# Side-chain replacements in a nanobody against a Roadblock/LAMTOR2 protein

The target is a bacterial Roadblock/LAMTOR2 domain-containing protein.

Target sequence: MITDKKGEAAVSDIEQWANRITTSVDAQMAASVYYDEDSSTYVLRLAKGNRVLLFRLSEAQVQTREREEECEKTLRGKIKGLSS

Starting nanobody, numbered sequentially along the chain: EVQLVESGGGLVQPGGSLTLSCAASGFTFSIDDMAWYRQAPGKKRELVAYIDDDGFTYYMKSVKGRFTISRDNAKNSVYLQMNSLRAEDTAVYYCAAYVFADDGYYWGQGTLVTVSS

A model of the two together, with the target as the first chain:
């Protein structure tokens, strides 16, 4: 489980989770996270140099223990896309 | 051969409009995300607009409300409608595509937009 928090309160937990994984693969990458209230999703912004990838995680995805592995797999795929 | 080909750039007066198009071809897997970047002379390339495969859109602050990104998945194409153009929008605009299945990040060659009287 990435976080047990809801809404904007979870942003810090998700950002820490994303940066832990991102920096373990490429120390020159940065991840930032914001909560999009209109869609009730977290928007992750992964950046290396001038390249950016976004992807979204729902509240259910970040709060469900069984879904963390799939979320990490998607994140790692985006990290690989930025590293190429 | 994987290709992204931008079109629709040109010279336009301030307050004018342009529509940029980007056609993707040669991809083996579905394109997940598409985006427009721009680069003005002497500046870093910056993300302008982004659209994911669910239709979620993101815009840089200076273009929000003036620019609209859209995509046509049947044609593997992405569009940027640019309205209320300003001199600061002058740049080379680049199409980008991300494919999760091959971890690939792909660029077009760019199309020049000049906003000048």
């Amino acid at each position: 489980m990435i976080t047990d928090k809801k809404g904007e309160a979870a942003v810090s937990d998700i950002e820490q989770w994303a940066n832990r994984i991102t920096t373990s693969v490429d120390a020159q990458m940065a991840a930032s996270v914001y909560y999009d209230e209109d869609s009730s999703t977290y928007v992750l912004r992964l950046a290396k140099g001038n390249r950016v990838l976004l992807f979204r995680l729902s509240e259910a995805q970040v709060q469900t223990r069984e879904r963390e592995e799939e979320c990490e797999k998607t994140l790692r795929g985006k990290i690989k896309g930025l590293s190429s | 051969e994987v290709q992204l080909v931008e079109s629709g750039g040109g010279l336009v007066q301030p307050g004018g409009s342009l529509t940029l198009s980007c056609a993707a071809s040669g991809f083996t897997f579905s394109i997940d995300d598409m985006a427009w970047y721009r680069q003005a002379p002497g500046k870093k390339r910056e993300l302008v607009a982004y659209i994911d495969d669910d239709g979620f859109t993101y815009y840089m602050k200076s273009v929000k409300g003036r620019f609209t990104i859209s995509r046509d998945n049947a044609k593997n194409s992405v569009y940027l409608q640019m309205n209320s153009l300003r001199a600061e929008d002058t740049a080379v605009y680049y199409c980008a595509a991300y494919v999760f299945a091959d971890d690939g990040y792909y660029w077009g060659q760019g199309t020049l937009v000049t906003v000048s009287s």

Every structure here is a computed model, and every binding outcome is a prediction rather than a measurement.

## 1. Y105Q

The first design makes the replacement Y105Q in CDR3, and predicted affinity is far lower than at the start. The tyrosine lies against the target's R51 and L53 and hydrogen bonds to its backbone at V52. With glutamine, which is polar and has no ring, the model cannot place the binder reliably.

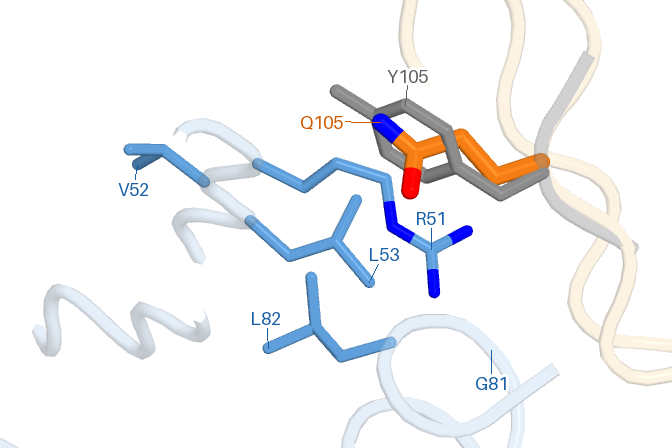
Y105Q overlaid on the earlier pose, with the old side chain gray, the new one orange, and target residues including R51, V52 and L53 blue. Throughout, dashed lines are the polar contacts of just the one model drawn; the text counts only contacts that most of the models share.

## 2. Y105R

Arginine at the same position, Y105R, scores far below the starting design. No dependable binding arrangement emerges. Besides removing the ring, the replacement would bring a positive charge close to the target's R51, probably an unfavorable pairing.

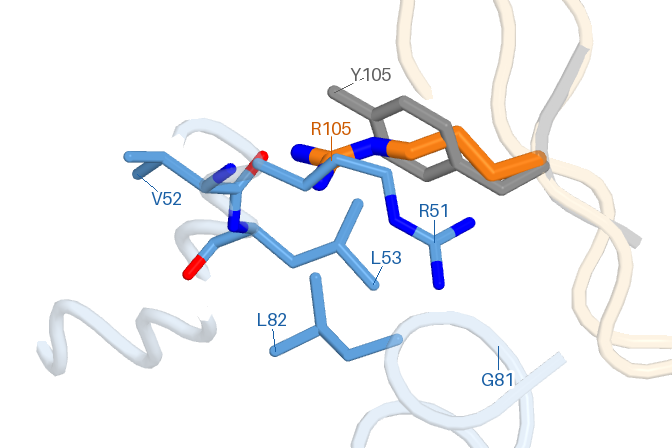
Y105R overlaid on the earlier pose, near target R51, V52 and L53.

## 3. F56H

In CDR2, F56H leaves predicted affinity about the same, so the starting design remains the running best. Phenylalanine rests against the target's V43 and R56, while histidine keeps only the R56 contact. A smaller, more polar ring seems adequate here, perhaps because it still offers the arginine a flat face.

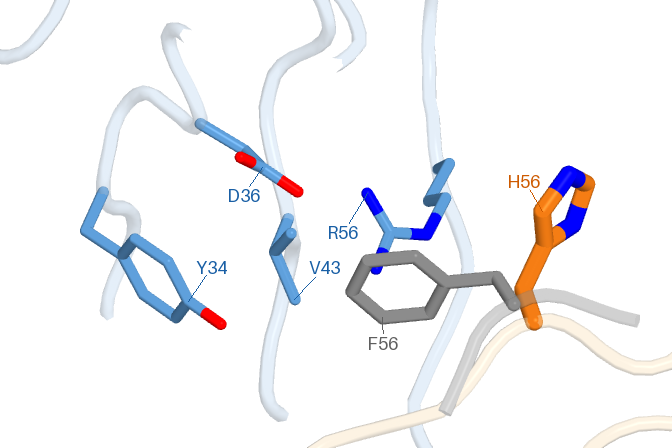
F56H with target Y34, D36, V43 and R56.

## 4. Y98H

With Y98H in CDR3, the modelled interface deteriorates. Tyrosine spans the target's L53, K78 and G81 and hydrogen bonds to the backbone of G77. Histidine touches only L53, and the binder's L47 also loses contact with target V52. The shorter side chain apparently cannot bridge the target's strand and helix.

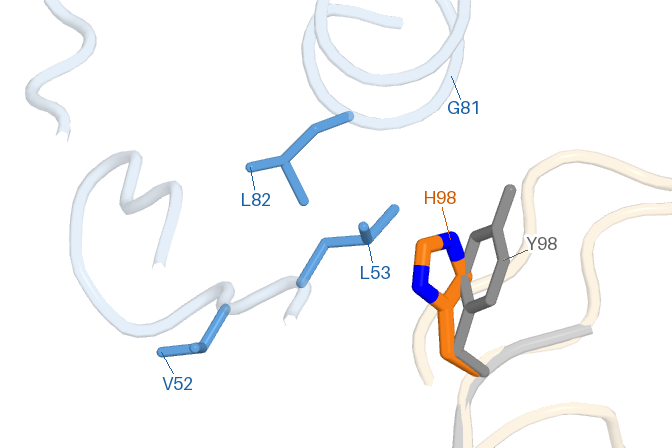
Y98H near target V52, L53, G81 and L82, with the old binder overlaid on the new pose.

## 5. F56W

The CDR2 replacement F56W scores above the starting design and becomes the running best. Tryptophan keeps the contacts with target V43 and R56 and extends to L54. Its larger ring system probably covers more of this partly hydrophobic patch. W56 is carried forward.

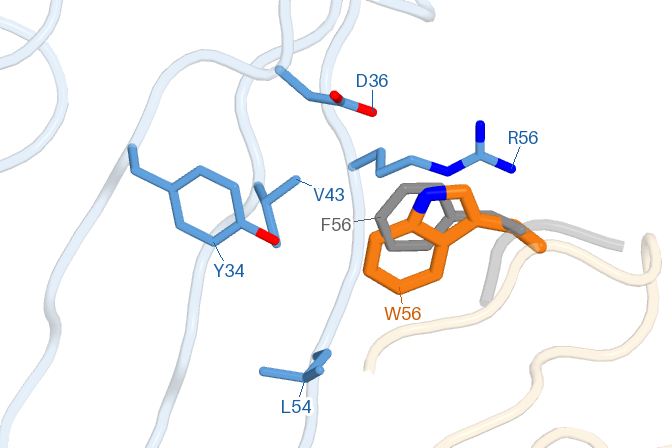
F56W with target V43, L54 and R56.

## 6. Y50D

Y50D, also in CDR2, brings a large predicted loss against the new running best. The tyrosine sits on the target's L53 and L54 and hydrogen bonds to the L54 backbone. The aspartate design has no trustworthy placement, plausibly because a short, charged side chain is a poor partner for leucines.

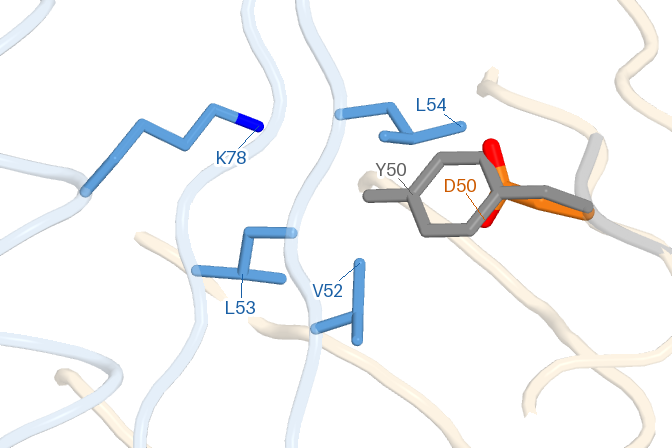
Y50D overlaid on the earlier pose, near target L53 and L54.

## 7. D52W

With D52W in CDR2, the nanobody is far less likely to bind, by the model. Aspartate forms a salt bridge with target R56. Tryptophan instead leans on R56 and L54 and hydrogen bonds to the L54 backbone. Nearby, the binder's D54 takes up a salt bridge with R56, while its W56 loses contact with target L54. The new contacts do not compensate, perhaps because the bulky ring crowds its neighbors.

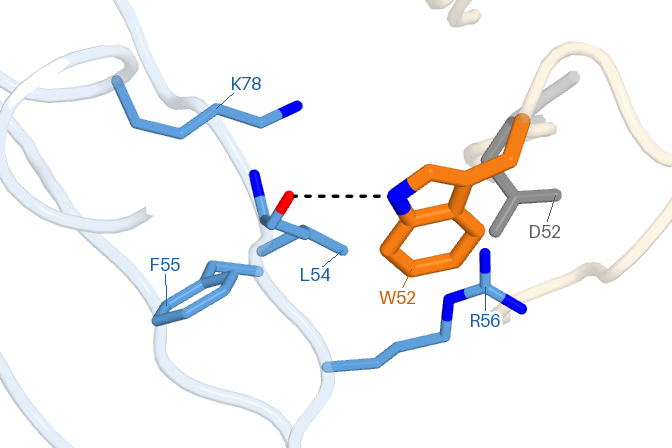
D52W with target L54, F55, R56 and K78.

## 8. Y105H

The CDR3 replacement Y105H scores far below the running best. In that complex, tyrosine contacts target R51, L53 and L82 and hydrogen bonds to the V52 backbone. Histidine retains only R51, and the salt bridge from binder D33 to target K78 disappears too. This ring may be too small and polar for the leucines around it.

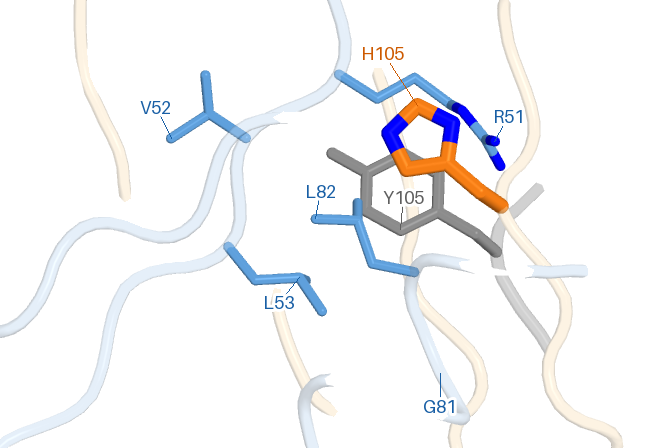
Y105H with target R51, V52, L53 and L82.

## 9. Y50E

Y50E puts glutamate into CDR2, and predicted affinity is much lower. The model finds no convincing complex. Glutamate reaches farther than aspartate, but it would still put a charge where tyrosine's ring covers the target's L53 and L54.

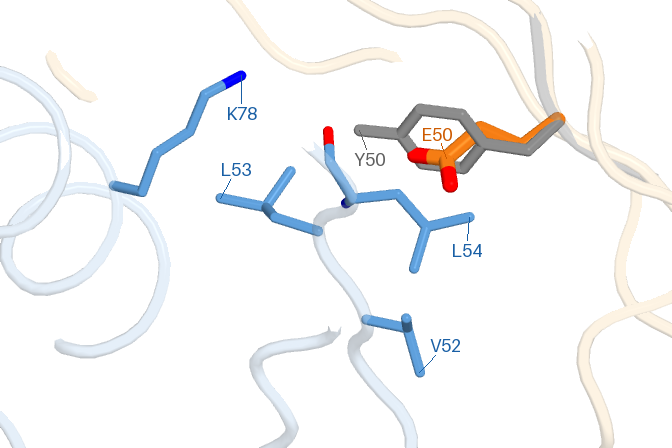
Y50E overlaid on the earlier pose, near target L53 and L54.

## 10. Y50M

When methionine takes that position, Y50M, the modelled interface deteriorates sharply. Methionine still touches target L54, but both the L53 contact and the backbone hydrogen bond are gone. Hydrophobic character alone seems insufficient where tyrosine supplies a broad ring and a hydroxyl together.

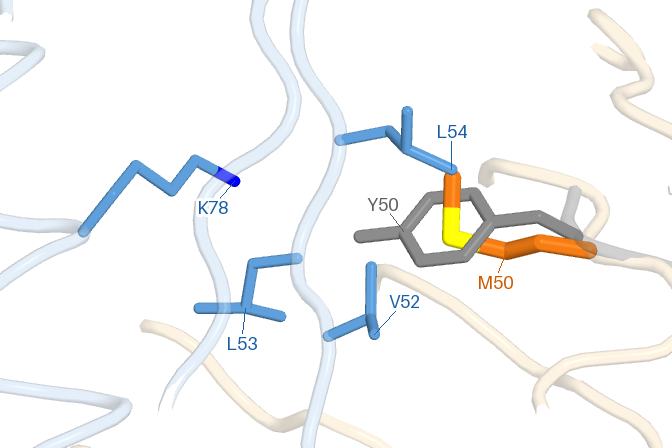
Y50M with target V52, L53, L54 and K78.

## 11. W56D

W56D in CDR2 gives a large predicted loss. The ring that covers target V43, L54 and R56 is removed, and the binder's position becomes uncertain. Aspartate could in principle pair with the arginine, but an opposite charge appears to be no substitute for aromatic surface here.

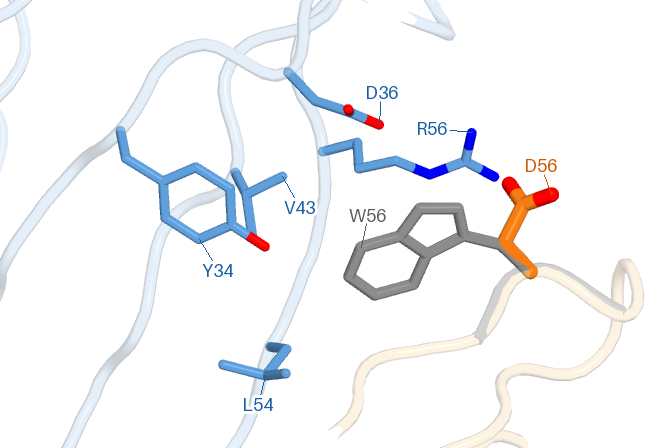
W56D overlaid on the earlier pose, near target D36, V43, L54 and R56.

## 12. D33Q

In CDR1, D33Q makes the design far less likely to bind, by the model. Aspartate forms a salt bridge with K78 on the target's helix. Neutral glutamine cannot reproduce that charge pairing, which may be why no reliable complex is predicted.

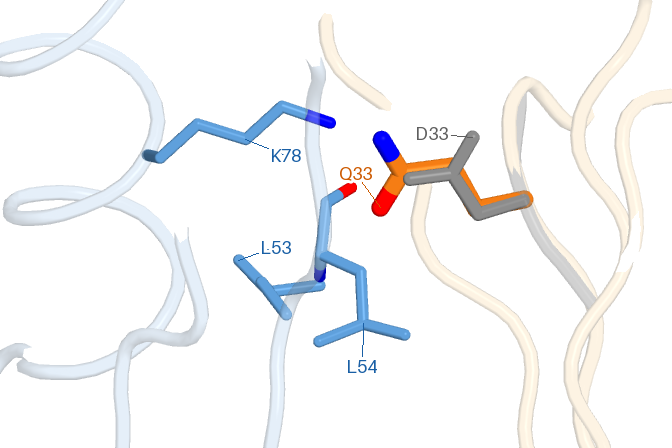
D33Q overlaid on the earlier pose, near target L53, L54 and K78.

## 13. W56N

The CDR2 replacement W56N scores far below the running best. As with aspartate, the model cannot settle on a placement. Asparagine is neutral, which suggests that the shared problem is the missing ring over target V43, L54 and R56, more than any charge.

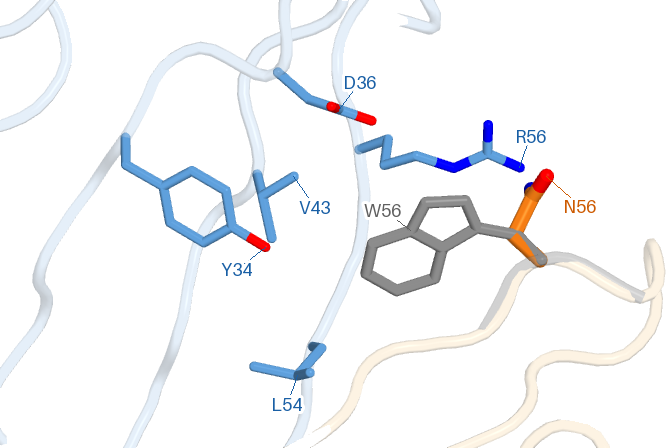
W56N overlaid on the earlier pose, near target V43, L54 and R56.

## 14. W56Q

For W56Q, predicted affinity is again far lower. The complex is too uncertain to read contacts from, but glutamine's extra length does not make up for losing tryptophan. Since histidine is polar yet matches phenylalanine here, a flat aromatic face looks like the important feature.

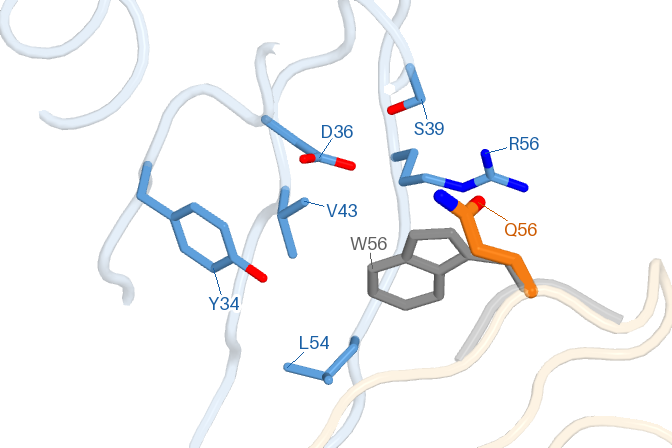
W56Q overlaid on the earlier pose, near target S39, V43, L54 and R56.

## 15. D33W

Placing tryptophan in CDR1 with D33W produces a large predicted loss. The design yields no credible binding geometry. Like glutamine, tryptophan cannot form the salt bridge with target K78, and its bulk may be a further obstacle.

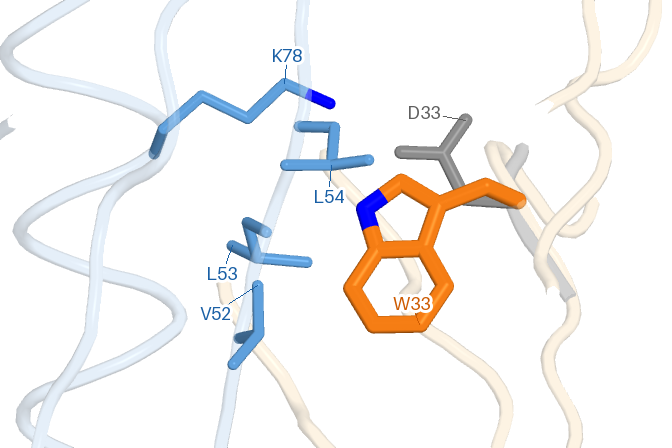
D33W overlaid on the earlier pose, near target L53, L54 and K78.

## 16. Y105F

With Y105F in CDR3, the modelled interface improves, and the running best now carries F56W+Y105F. Phenylalanine stays against target R51 and L53, but gives up the L82 contact and, lacking a hydroxyl, the hydrogen bond to V52. Elsewhere, binder D54 gains a salt bridge with target R56, while binder D103 loses its bridge to K80.

These exchanges do not clearly explain the gain. They do suggest that the ring matters more than the hydroxyl, whose hydrogen bond may not repay the cost of leaving water.

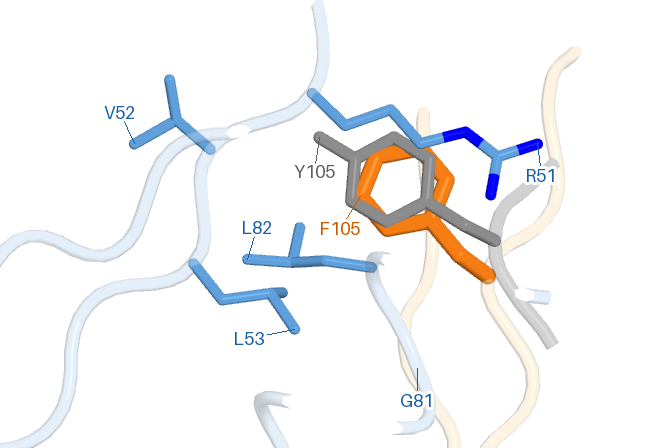
Y105F with target R51, V52, L53 and L82.

## 17. D52W

D52W returns in CDR2, this time alongside F105, and scores far below the running best. Tryptophan trades the salt bridge with target R56 for contacts with L54, F55 and R56. Binder Y58 and W107 pick up target Y34 and N50 respectively, but binder W56 again loses target L54. In both backgrounds, a compact acid seems to suit this spot better than a large ring.

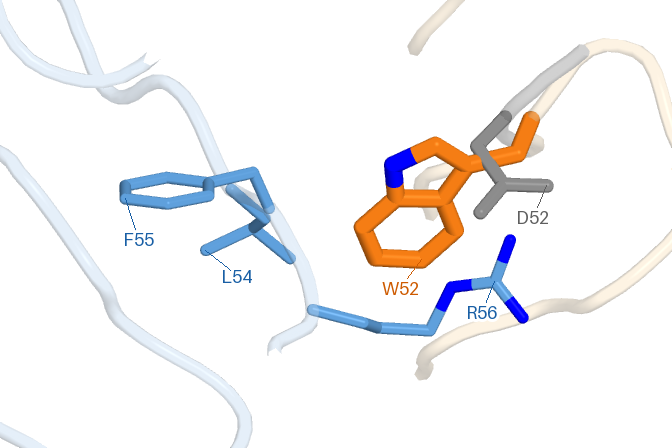
D52W with target L54, F55 and R56.

## 18. D33E

D33E lengthens the CDR1 acid by one carbon, and predicted affinity is much lower. The salt bridge with target K78 survives, but binder Y98 loses its contact with K78 and its hydrogen bond to the G77 backbone. Binder D54 also loses its bridge to target R56.

New contacts from binder Y58, D103 and W107 to target Y34, K80 and N50, respectively, do not offset this. Length appears to matter as well as charge, possibly because glutamate disturbs the fit against the helix.

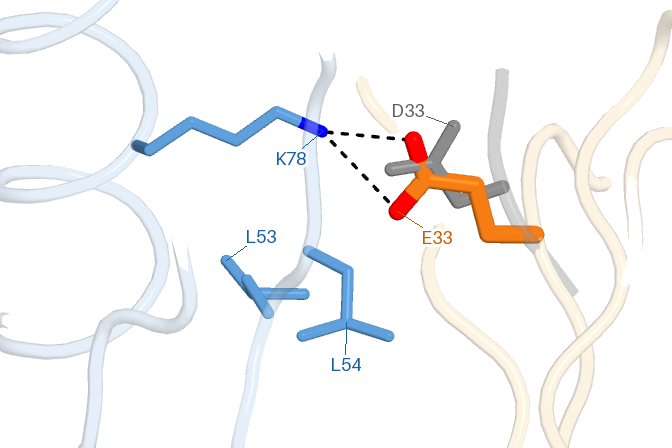
D33E with target L53, L54 and K78.

## 19. F105V

With F105V in CDR3, the modelled interface deteriorates greatly. Phenylalanine lies against target R51 and L53, whereas valine only grazes R51, G81 and L82. Binder Y98 exchanges its G77 hydrogen bond and K78 contact for interactions with target V52. Binder Y58 gains target Y34, while binder D54 loses its salt bridge with R56. Valine is hydrophobic, but probably too short to fill the site.

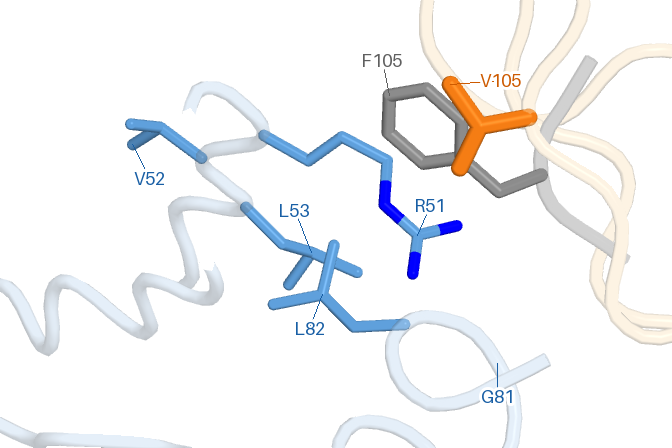
F105V with target R51, L53, G81 and L82.

## The overall best design

The best design in the series is F56W+Y105F, with predicted affinity far higher than that of the starting nanobody.

Final sequence: EVQLVESGGGLVQPGGSLTLSCAASGFTFSIDDMAWYRQAPGKKRELVAYIDDDGWTYYMKSVKGRFTISRDNAKNSVYLQMNSLRAEDTAVYYCAAYVFADDGFYWGQGTLVTVSS

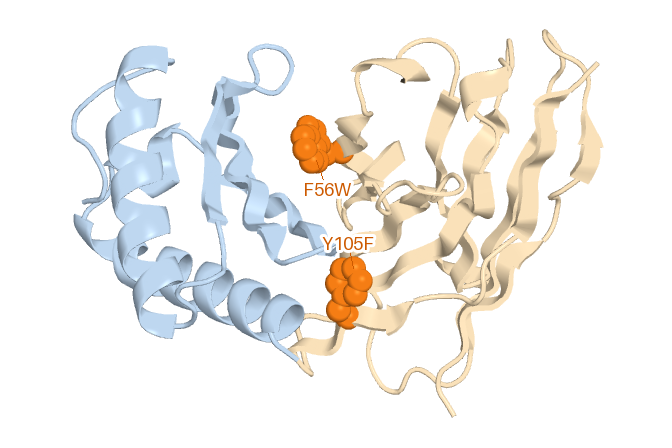
The whole final complex, with the target pale blue, the binder pale orange, and the side chains changed by F56W+Y105F as orange spheres.

## What this target wants from a binder

The predictions favor aromatic side chains along the target's strand from R51 to R56. At binder position 105, facing R51 and L53, phenylalanine does best, followed by tyrosine. At position 56, tryptophan leads and covers target V43, L54 and R56, with phenylalanine and histidine behind it. Tyrosine is preferred over the alternatives tried at positions 50 and 98, where it combines ring contacts with hydrogen bonding to the target's backbone.

Around these rings, the models favor short acids facing the target's positive charges: binder D33 against K78, and binder D52 against R56, joined in the final complex by D54.

The predictions argue against acids or methionine at binder position 50, histidine at 98, ringless polar side chains at 56, and small or strongly polar ones at 105. They also disfavor tryptophan in place of D33 or D52, and at position 33 even the step from aspartate to glutamate is a large predicted loss.